Side-chain edits in a nanobody against an Azospirillum DUF6916 protein

The target, a DUF6916 domain-containing protein from Azospirillum: MTELRALSSALFGPHLNTVFTMVSEEGLEIAATLVACNEHPRNTMRGTLRTAFDLLLECPAEEVPHFNGASFTISHPAVGSFGPVYVERINPATPAGADKAVFQIIFN

The starting binder, a nanobody (VHH) of 116 residues: QLQLVESGGGLVQAGGSLRLSCTASGSTGTMGWFRQGPGKEREFVAVIYSRRGRTYYVDSVKGRFTISRDNAKNTLYLQMNSLKSEDTAVYYCAAWDDSTGSYAYWGKGTRVTVSS

Structure prediction before any mutation:
Amino acid sequence: MTELRALSSALFGPHLNTVFTMVSEEGLEIAATLVACNEHPRNTMRGTLRTAFDLLLECPAEEVPHFNGASFTISHPAVGSFGPVYVERINPATPAGADKAVFQIIFN
Amino acid sequence: QLQLVESGGGLVQAGGSLRLSCTASGSTGTMGWFRQGPGKEREFVAVIYSRRGRTYYVDSVKGRFTISRDNAKNTLYLQMNSLKSEDTAVYYCAAWDDSTGSYAYWGKGTRVTVSS
């Protein structure tokens, strides 16, 4: 299990368009595709060694129950496991994505 | 239960090449190679994804190792070129289980020794 402070945007960039498995404490399992990994240097917390970044993941909306957010342990064949982290369900960026569930994970 | 059997390990001189094979007892999705050197933890080496056959490698082997598979033979390969002494390890193949989000199936490993 990788420590959350050791995670960086560079770890995830090579794995764009690959599937991550997210498992909640209550056993909810979601397979979601990593679609974006964005750095936010202006949001980097003072005193941290890591640039703030976020991950966007998506899956078909029909494959997930209704929820706004939850904590998940996340795993991937090349990255391994990390978490629990808070995963927020957010609105799709465009009407064309209305059939998608979109998830955001923020690393400060 | 899916069974995985590695073969092709052996003794090879530094700079040499070796090809490992992993035969699966049935159809597989995403598969990977791992290795465990003397006194070290098991580490990721390479993965081949189930769909388009996209691959990914740990930095220390990029450009030297190639993961591939033959789906008709249910066989995964690791071509290892330009071998170094630090590549000495027991090499394991593993199959990813989408339902558990983990490598649920492992071979027993094949030993690779790289002599200087």
């Amino acid at each position: 299990m990788t420590e959350l402070r050791a995670l960086s945007s560079a770890l995830f960039g090579p794995h764009l368009n690959t599937v991550f498995t997210m498992v909640s404490e209550e056993g909810l399992e979601i397979a979601a595709t990593l679609v974006a990994c964005n750095e936010h240097p202006r949001n980097t917390m003072r005193g941290t060694l890591r640039t703030a970044f976020d991950l966007l993941l998506e899956c078909p909306a029909e494959e997930v129950p209704h929820f706004n957010g939850a904590s998940f342990t996340i795993s991937h064949p090349a990255v391994g496991s990390f978490g629990p982290v808070y995963v927020e369900r957010i609105n799709p960026a465009t009407p064309a994505g209305a059939d998608k569930a979109v998830f955001q994970i923020i690393f400060n | 239960q899916l069974q995985l059997v590695e073969s092709g390990g052996g003794l090879v001189q530094a700079g040499g090449s070796l090809r490992l094979s992993c035969t699966a007892s049935g159809s597989t999705g995403t598969m990977g190679w791992f290795r465990q050197g003397p006194g070290k933890e098991r580490e990721f080496v390479a993965v081949i994804y189930s769909r388009r056959g996209r691959t990914y490698y740990v930095d220390s082997v990029k450009g030297r190792f190639t993961i591939s598979r033959d789906n008709a033979k249910n066989t995964l390969y690791l071509q290892m070129n330009s071998l170094k002494s630090e590549d000495t390890a027991v090499y394991y193949c593993a199959a990813w289980d989408d339902s558990t989000g983990s490598y649920a199936y492992w071979g027993k490993g094949t030993r690779v020794t790289v002599s200087s």

Residues are numbered sequentially along each chain, with no antibody numbering scheme. The site on the target centres on two stretches: loop residues P14, H15 and L16 lead into a strand carrying T18, V19 and T21, while strand residues S75 and H76 lead into a loop with P77 and A78. All the structures and changes in binding described here are computed from models of the interface, and none is measured.

In the starting design, binder R54 hydrogen-bonds to the backbone of target P14 and L16 and rests against target T18. Binder Y49 and Y56 each bridge the two stretches. Binder T30, F44, W96, G101 and Y103 gather around target residues S75 to A78. Each mutant is made from, and compared with, the baseline, meaning the best design so far.

Given Y49W, predicted binding to the target drops sharply. Binder Y49 lies against target T18 and H76, and with tryptophan in its place the model cannot settle on a reliable complex. The larger double ring may be too bulky for a spot between the two stretches. The starting design remains the baseline.

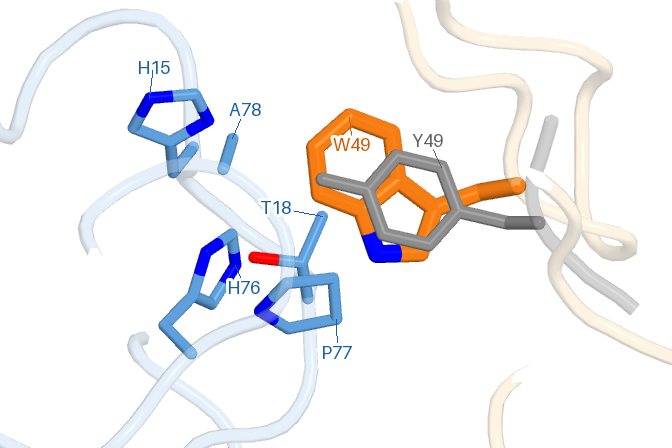
Y49W near target H15, T18, H76, P77 and A78, with the old side chain in gray, the new one in orange and target residues in blue. These views use one predicted model apiece and draw its polar contacts as dashes; a bond that most other predictions lack is treated as absent in the text.

For binding to the target, D98V is predicted to be beneficial. Binder D98, in the third hypervariable loop (CDR3), only grazes target T21, whereas V98 forms a backbone hydrogen bond with it. A valine side chain cannot make that bond itself, so its contribution is probably indirect: its branched shape may favor a suitable backbone conformation, and there is no longer a charge to strip of water. V98 is carried forward in the new baseline.

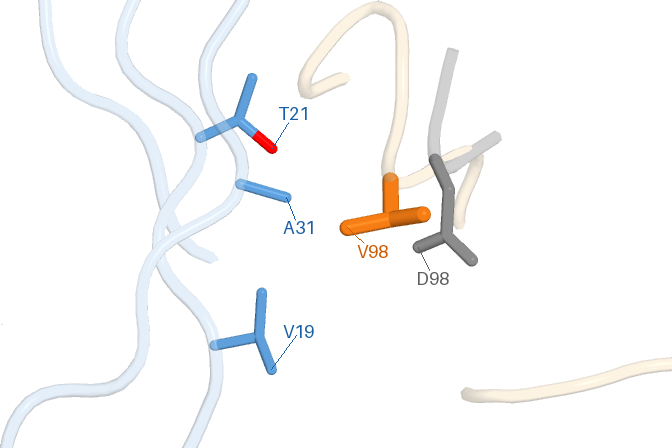
D98V with target V19, T21 and A31.

When it comes to Y49I, modelled binding gets worse. In the current baseline, binder Y49 hydrogen-bonds to target H15 as well as lying against T18 and H76. Isoleucine gives these up and touches target P77 instead. Elsewhere, binder Y56 gains a hydrogen bond to the backbone of target P14, while binder F44 loses contact with target A78. The shorter side chain seems unable to span the same gap, and the edit is dropped.

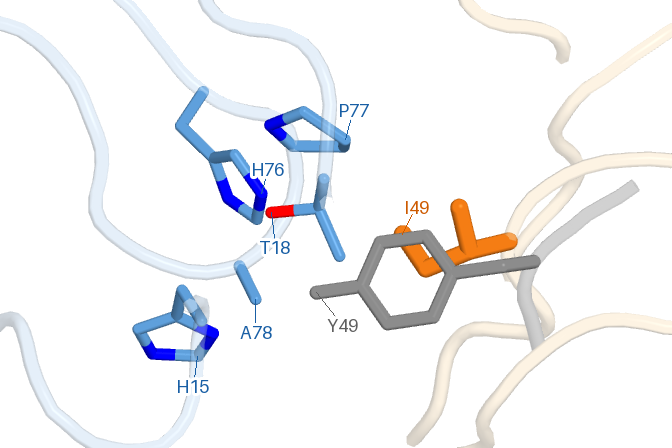
Y49I with target H15, T18, H76, P77 and A78.

Once V98K is made, the binder is expected to grip the target far more loosely than the baseline does. Binder V98 has its backbone bond to target T21, but the lysine mutant cannot be placed with any certainty. Since both aspartate and lysine fare worse than valine, this position may prefer a compact, uncharged side chain.

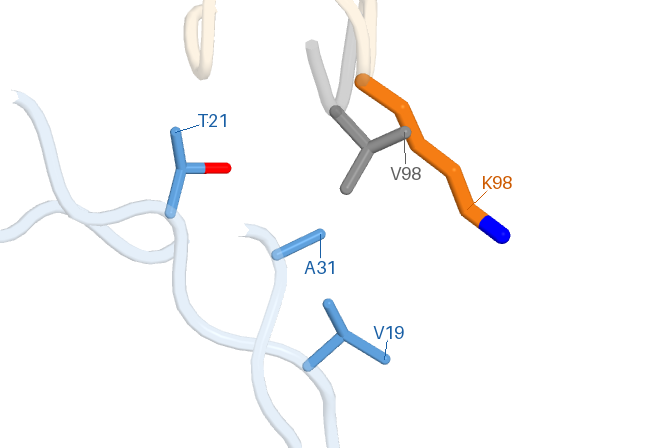
V98K laid onto the baseline pose, with target V19, T21 and A31.

The Y49F mutant looks, in the model, like a much worse binder than the baseline. Phenylalanine keeps the ring against target T18 and H76 and adds contact with P77, but it lacks the hydroxyl and loses the hydrogen bond to target H15. That suggests the hydroxyl matters. The bond is absent from the starting model, however, and the contacts do not explain why this small edit costs more than isoleucine does.

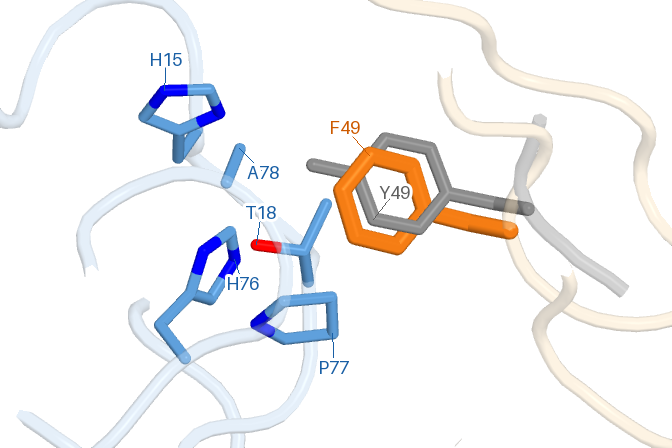
Y49F with target H15, T18, H76, P77 and A78.

As a result of Y56N, a great deal of predicted affinity is lost. The ring of binder Y56 covers target P14, H15 and A78, reaching both loops of the site. With asparagine, no dependable arrangement of the two proteins emerges. A short polar amide is probably a poor substitute for a broad ring against proline and alanine.

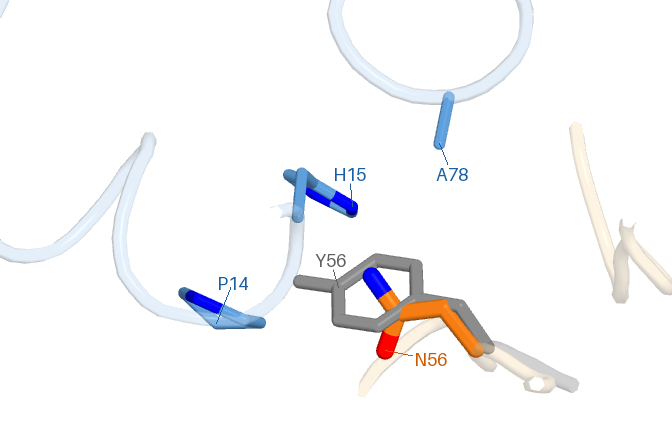
Y56N with target P14, H15 and A78.

With Y56M, computed binding falls steeply. Methionine is hydrophobic and might seem suited to the tyrosine's place against target P14, H15 and A78, yet the model is unsure where this mutant sits. Taken with the asparagine result, this suggests that the position needs the flat, rigid shape of a ring and that greasiness alone is not enough.

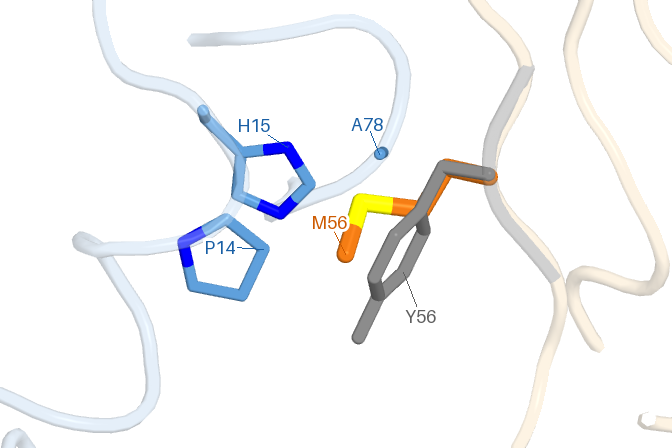
Y56M laid onto the baseline pose, with target P14, H15 and A78.

T30Q is predicted to be very harmful to binding. Binder T30, in the first hypervariable loop, sits against target P77, and the glutamine mutant yields no trustworthy complex. Threonine offers a small surface close to the backbone, so a longer, flexible amide may crowd the proline. With only one substitute tested, that reading is tentative.

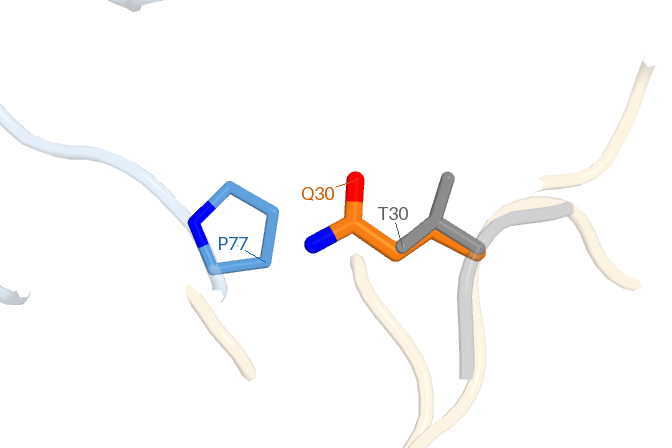
T30Q laid onto the baseline pose, with target P77.

In the case of W96A, modelled binding gets much worse. Binder W96, near the start of CDR3, spreads across target S75, H76 and P77, where the strand turns into a loop. Alanine leaves only a methyl group, and the binder's placement becomes uncertain. The likely cause is the loss of a large packing surface.

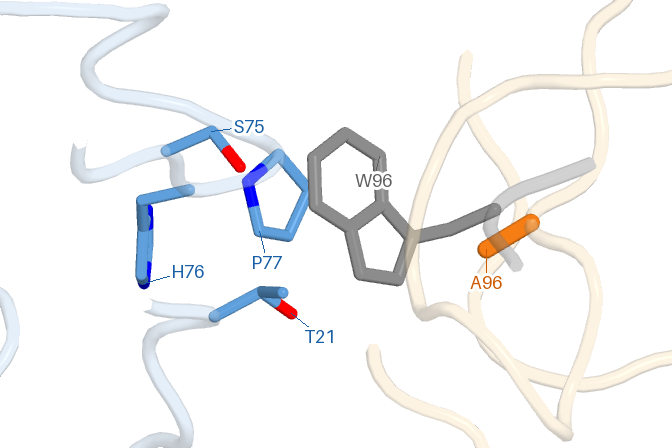
W96A laid onto the baseline pose, with target T21, S75, H76 and P77.

After W96L, the binder is expected to hold the target much more loosely than the baseline does. Leucine retains more hydrophobic bulk than alanine, but it too gives no convincing complex. Covering target S75 through P77 appears to take the breadth and flatness of tryptophan, which the baseline keeps.

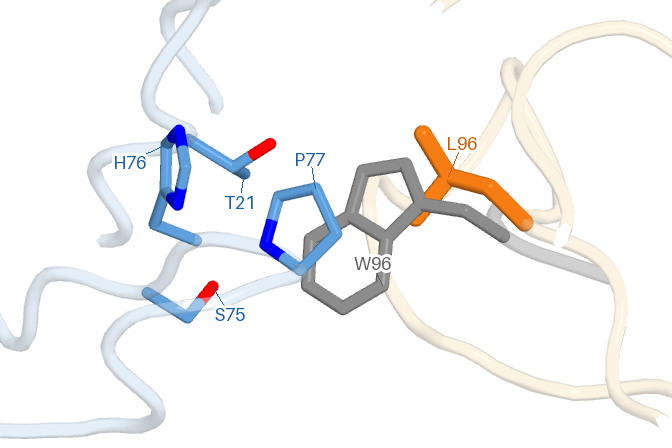
W96L laid onto the baseline pose, with target T21, S75, H76 and P77.

The G101T mutant is predicted to be a far poorer binder than the baseline. Binder G101 makes a backbone hydrogen bond with target S75, and with threonine the model finds no clear way to dock. Glycine can adopt backbone angles and close approaches that a branched residue resists, and either could be what lets CDR3 reach the strand.

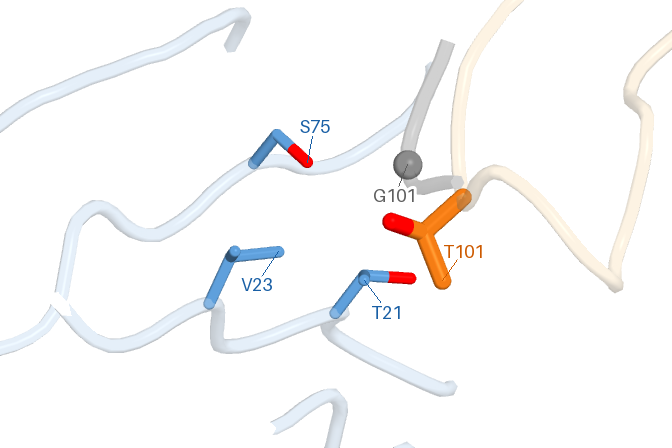
G101T laid onto the baseline pose, with target T21, V23 and S75.

Through Y56F, predicted affinity toward the target is gained. Binder F56 lies against target P14, H15 and A78 just as the tyrosine does, so the contacts alone do not explain the gain. Phenylalanine keeps the ring that asparagine and methionine lack, and it may help by shedding a hydroxyl that has no bonding partner on the target in the baseline. The new baseline carries D98V+Y56F.

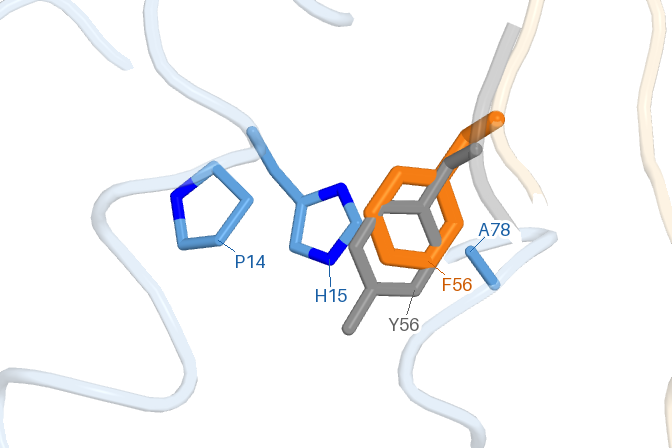
Y56F with target P14, H15 and A78.

Given Y103F, computed binding drops a long way. Binder Y103 rests on target P77 and hydrogen-bonds to its backbone. The mutant is modelled in a different pose, where F103 makes a backbone hydrogen bond with target E26 and leans on E26 and L28. These contacts belong to a rearranged complex, which suggests that the tyrosine hydroxyl helps hold the original one in register.

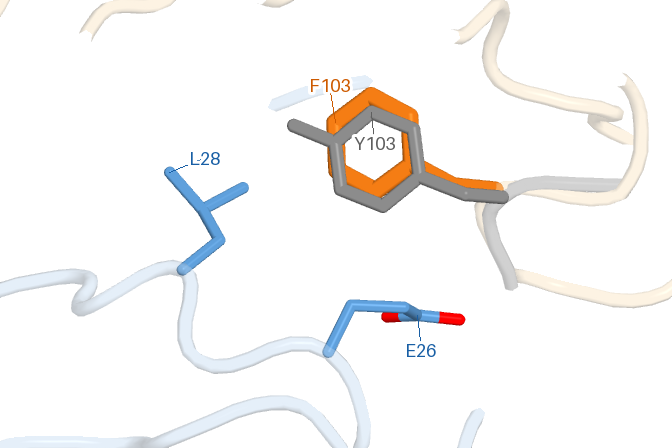
Y103F with target E26 and L28, the baseline binder laid onto the mutant's pose.

For predicted binding, Y103I is highly damaging. Isoleucine has neither the ring that meets target P77 nor a hydroxyl to offer its backbone, and the position of the binder is left in doubt. A hydrophobic side chain by itself does not seem to serve here.

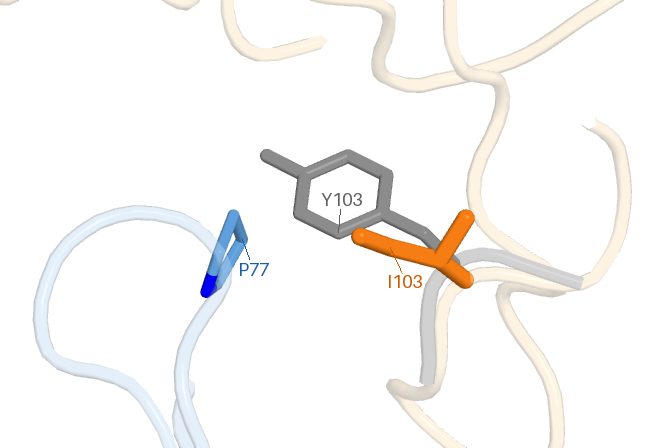
Y103I laid onto the baseline pose, with target P77.

As for T100L, modelled binding stays about where it was. Binder T100 only brushes target T21, V23 and E29, and leucine keeps just a glancing contact with T21. The position appears to lie at the rim of the interface, where extra hydrophobic surface has little to rest against. The baseline keeps T100.

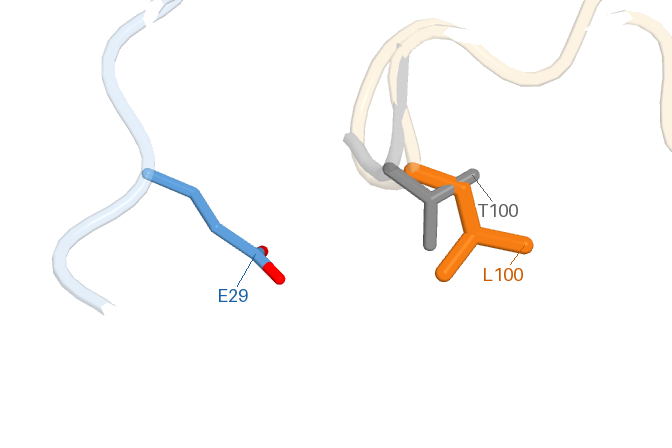
T100L with target E29.

Once Y103T is made, the predicted grip on the target is far looser than the baseline's. Threonine has a hydroxyl, but on a much shorter side chain, and no reliable pose replaces the one in which tyrosine engages target P77. Alongside phenylalanine and isoleucine, it suggests that this position needs both a ring for packing and a hydroxyl at the ring's far end.

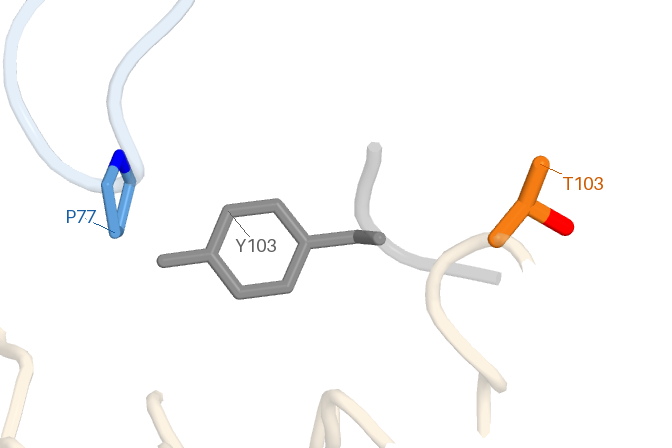
Y103T laid onto the baseline pose, with target P77.

The best design overall is D98V+Y56F, which is predicted to bind far better than the start, although confidence in its modelled interface is only moderate.

Its sequence is: QLQLVESGGGLVQAGGSLRLSCTASGSTGTMGWFRQGPGKEREFVAVIYSRRGRTFYVDSVKGRFTISRDNAKNTLYLQMNSLKSEDTAVYYCAAWDVSTGSYAYWGKGTRVTVSS

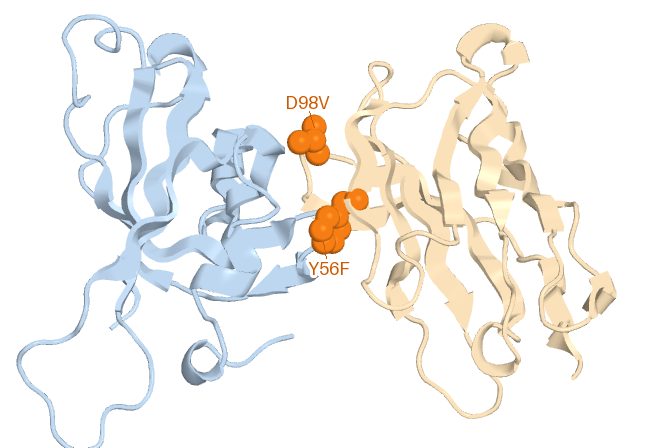
The whole final complex, with the target in pale blue, the binder in pale orange and binder F56 and V98 as orange spheres.

The predictions favor a binder that lays aromatic rings across the target's P14 to T18 and S75 to A78 stretches, with a particular ring at each position. Binder position 96 does best with tryptophan and position 56 with phenylalanine, while 49 and 103 do best with tyrosine. Each hydroxyl therefore has to be judged in its own setting: it is better removed at 56, appears to anchor the backbone of target P77 at 103, and is favored at 49 even though the final model shows no bond from there to target H15.

Around those rings, the predictions favor a compact T30 against target P77, and V98 and G101 for their backbone bonds to target T21 and S75. Binder R54 and F44 also contact the target loops but are untested, and position 100 tolerates leucine without gain. The edits to avoid are those that swap an interface ring for a non-aromatic side chain, strip the hydroxyl from binder 49 or 103, enlarge 30, 49 or 101, or put a charge at 98.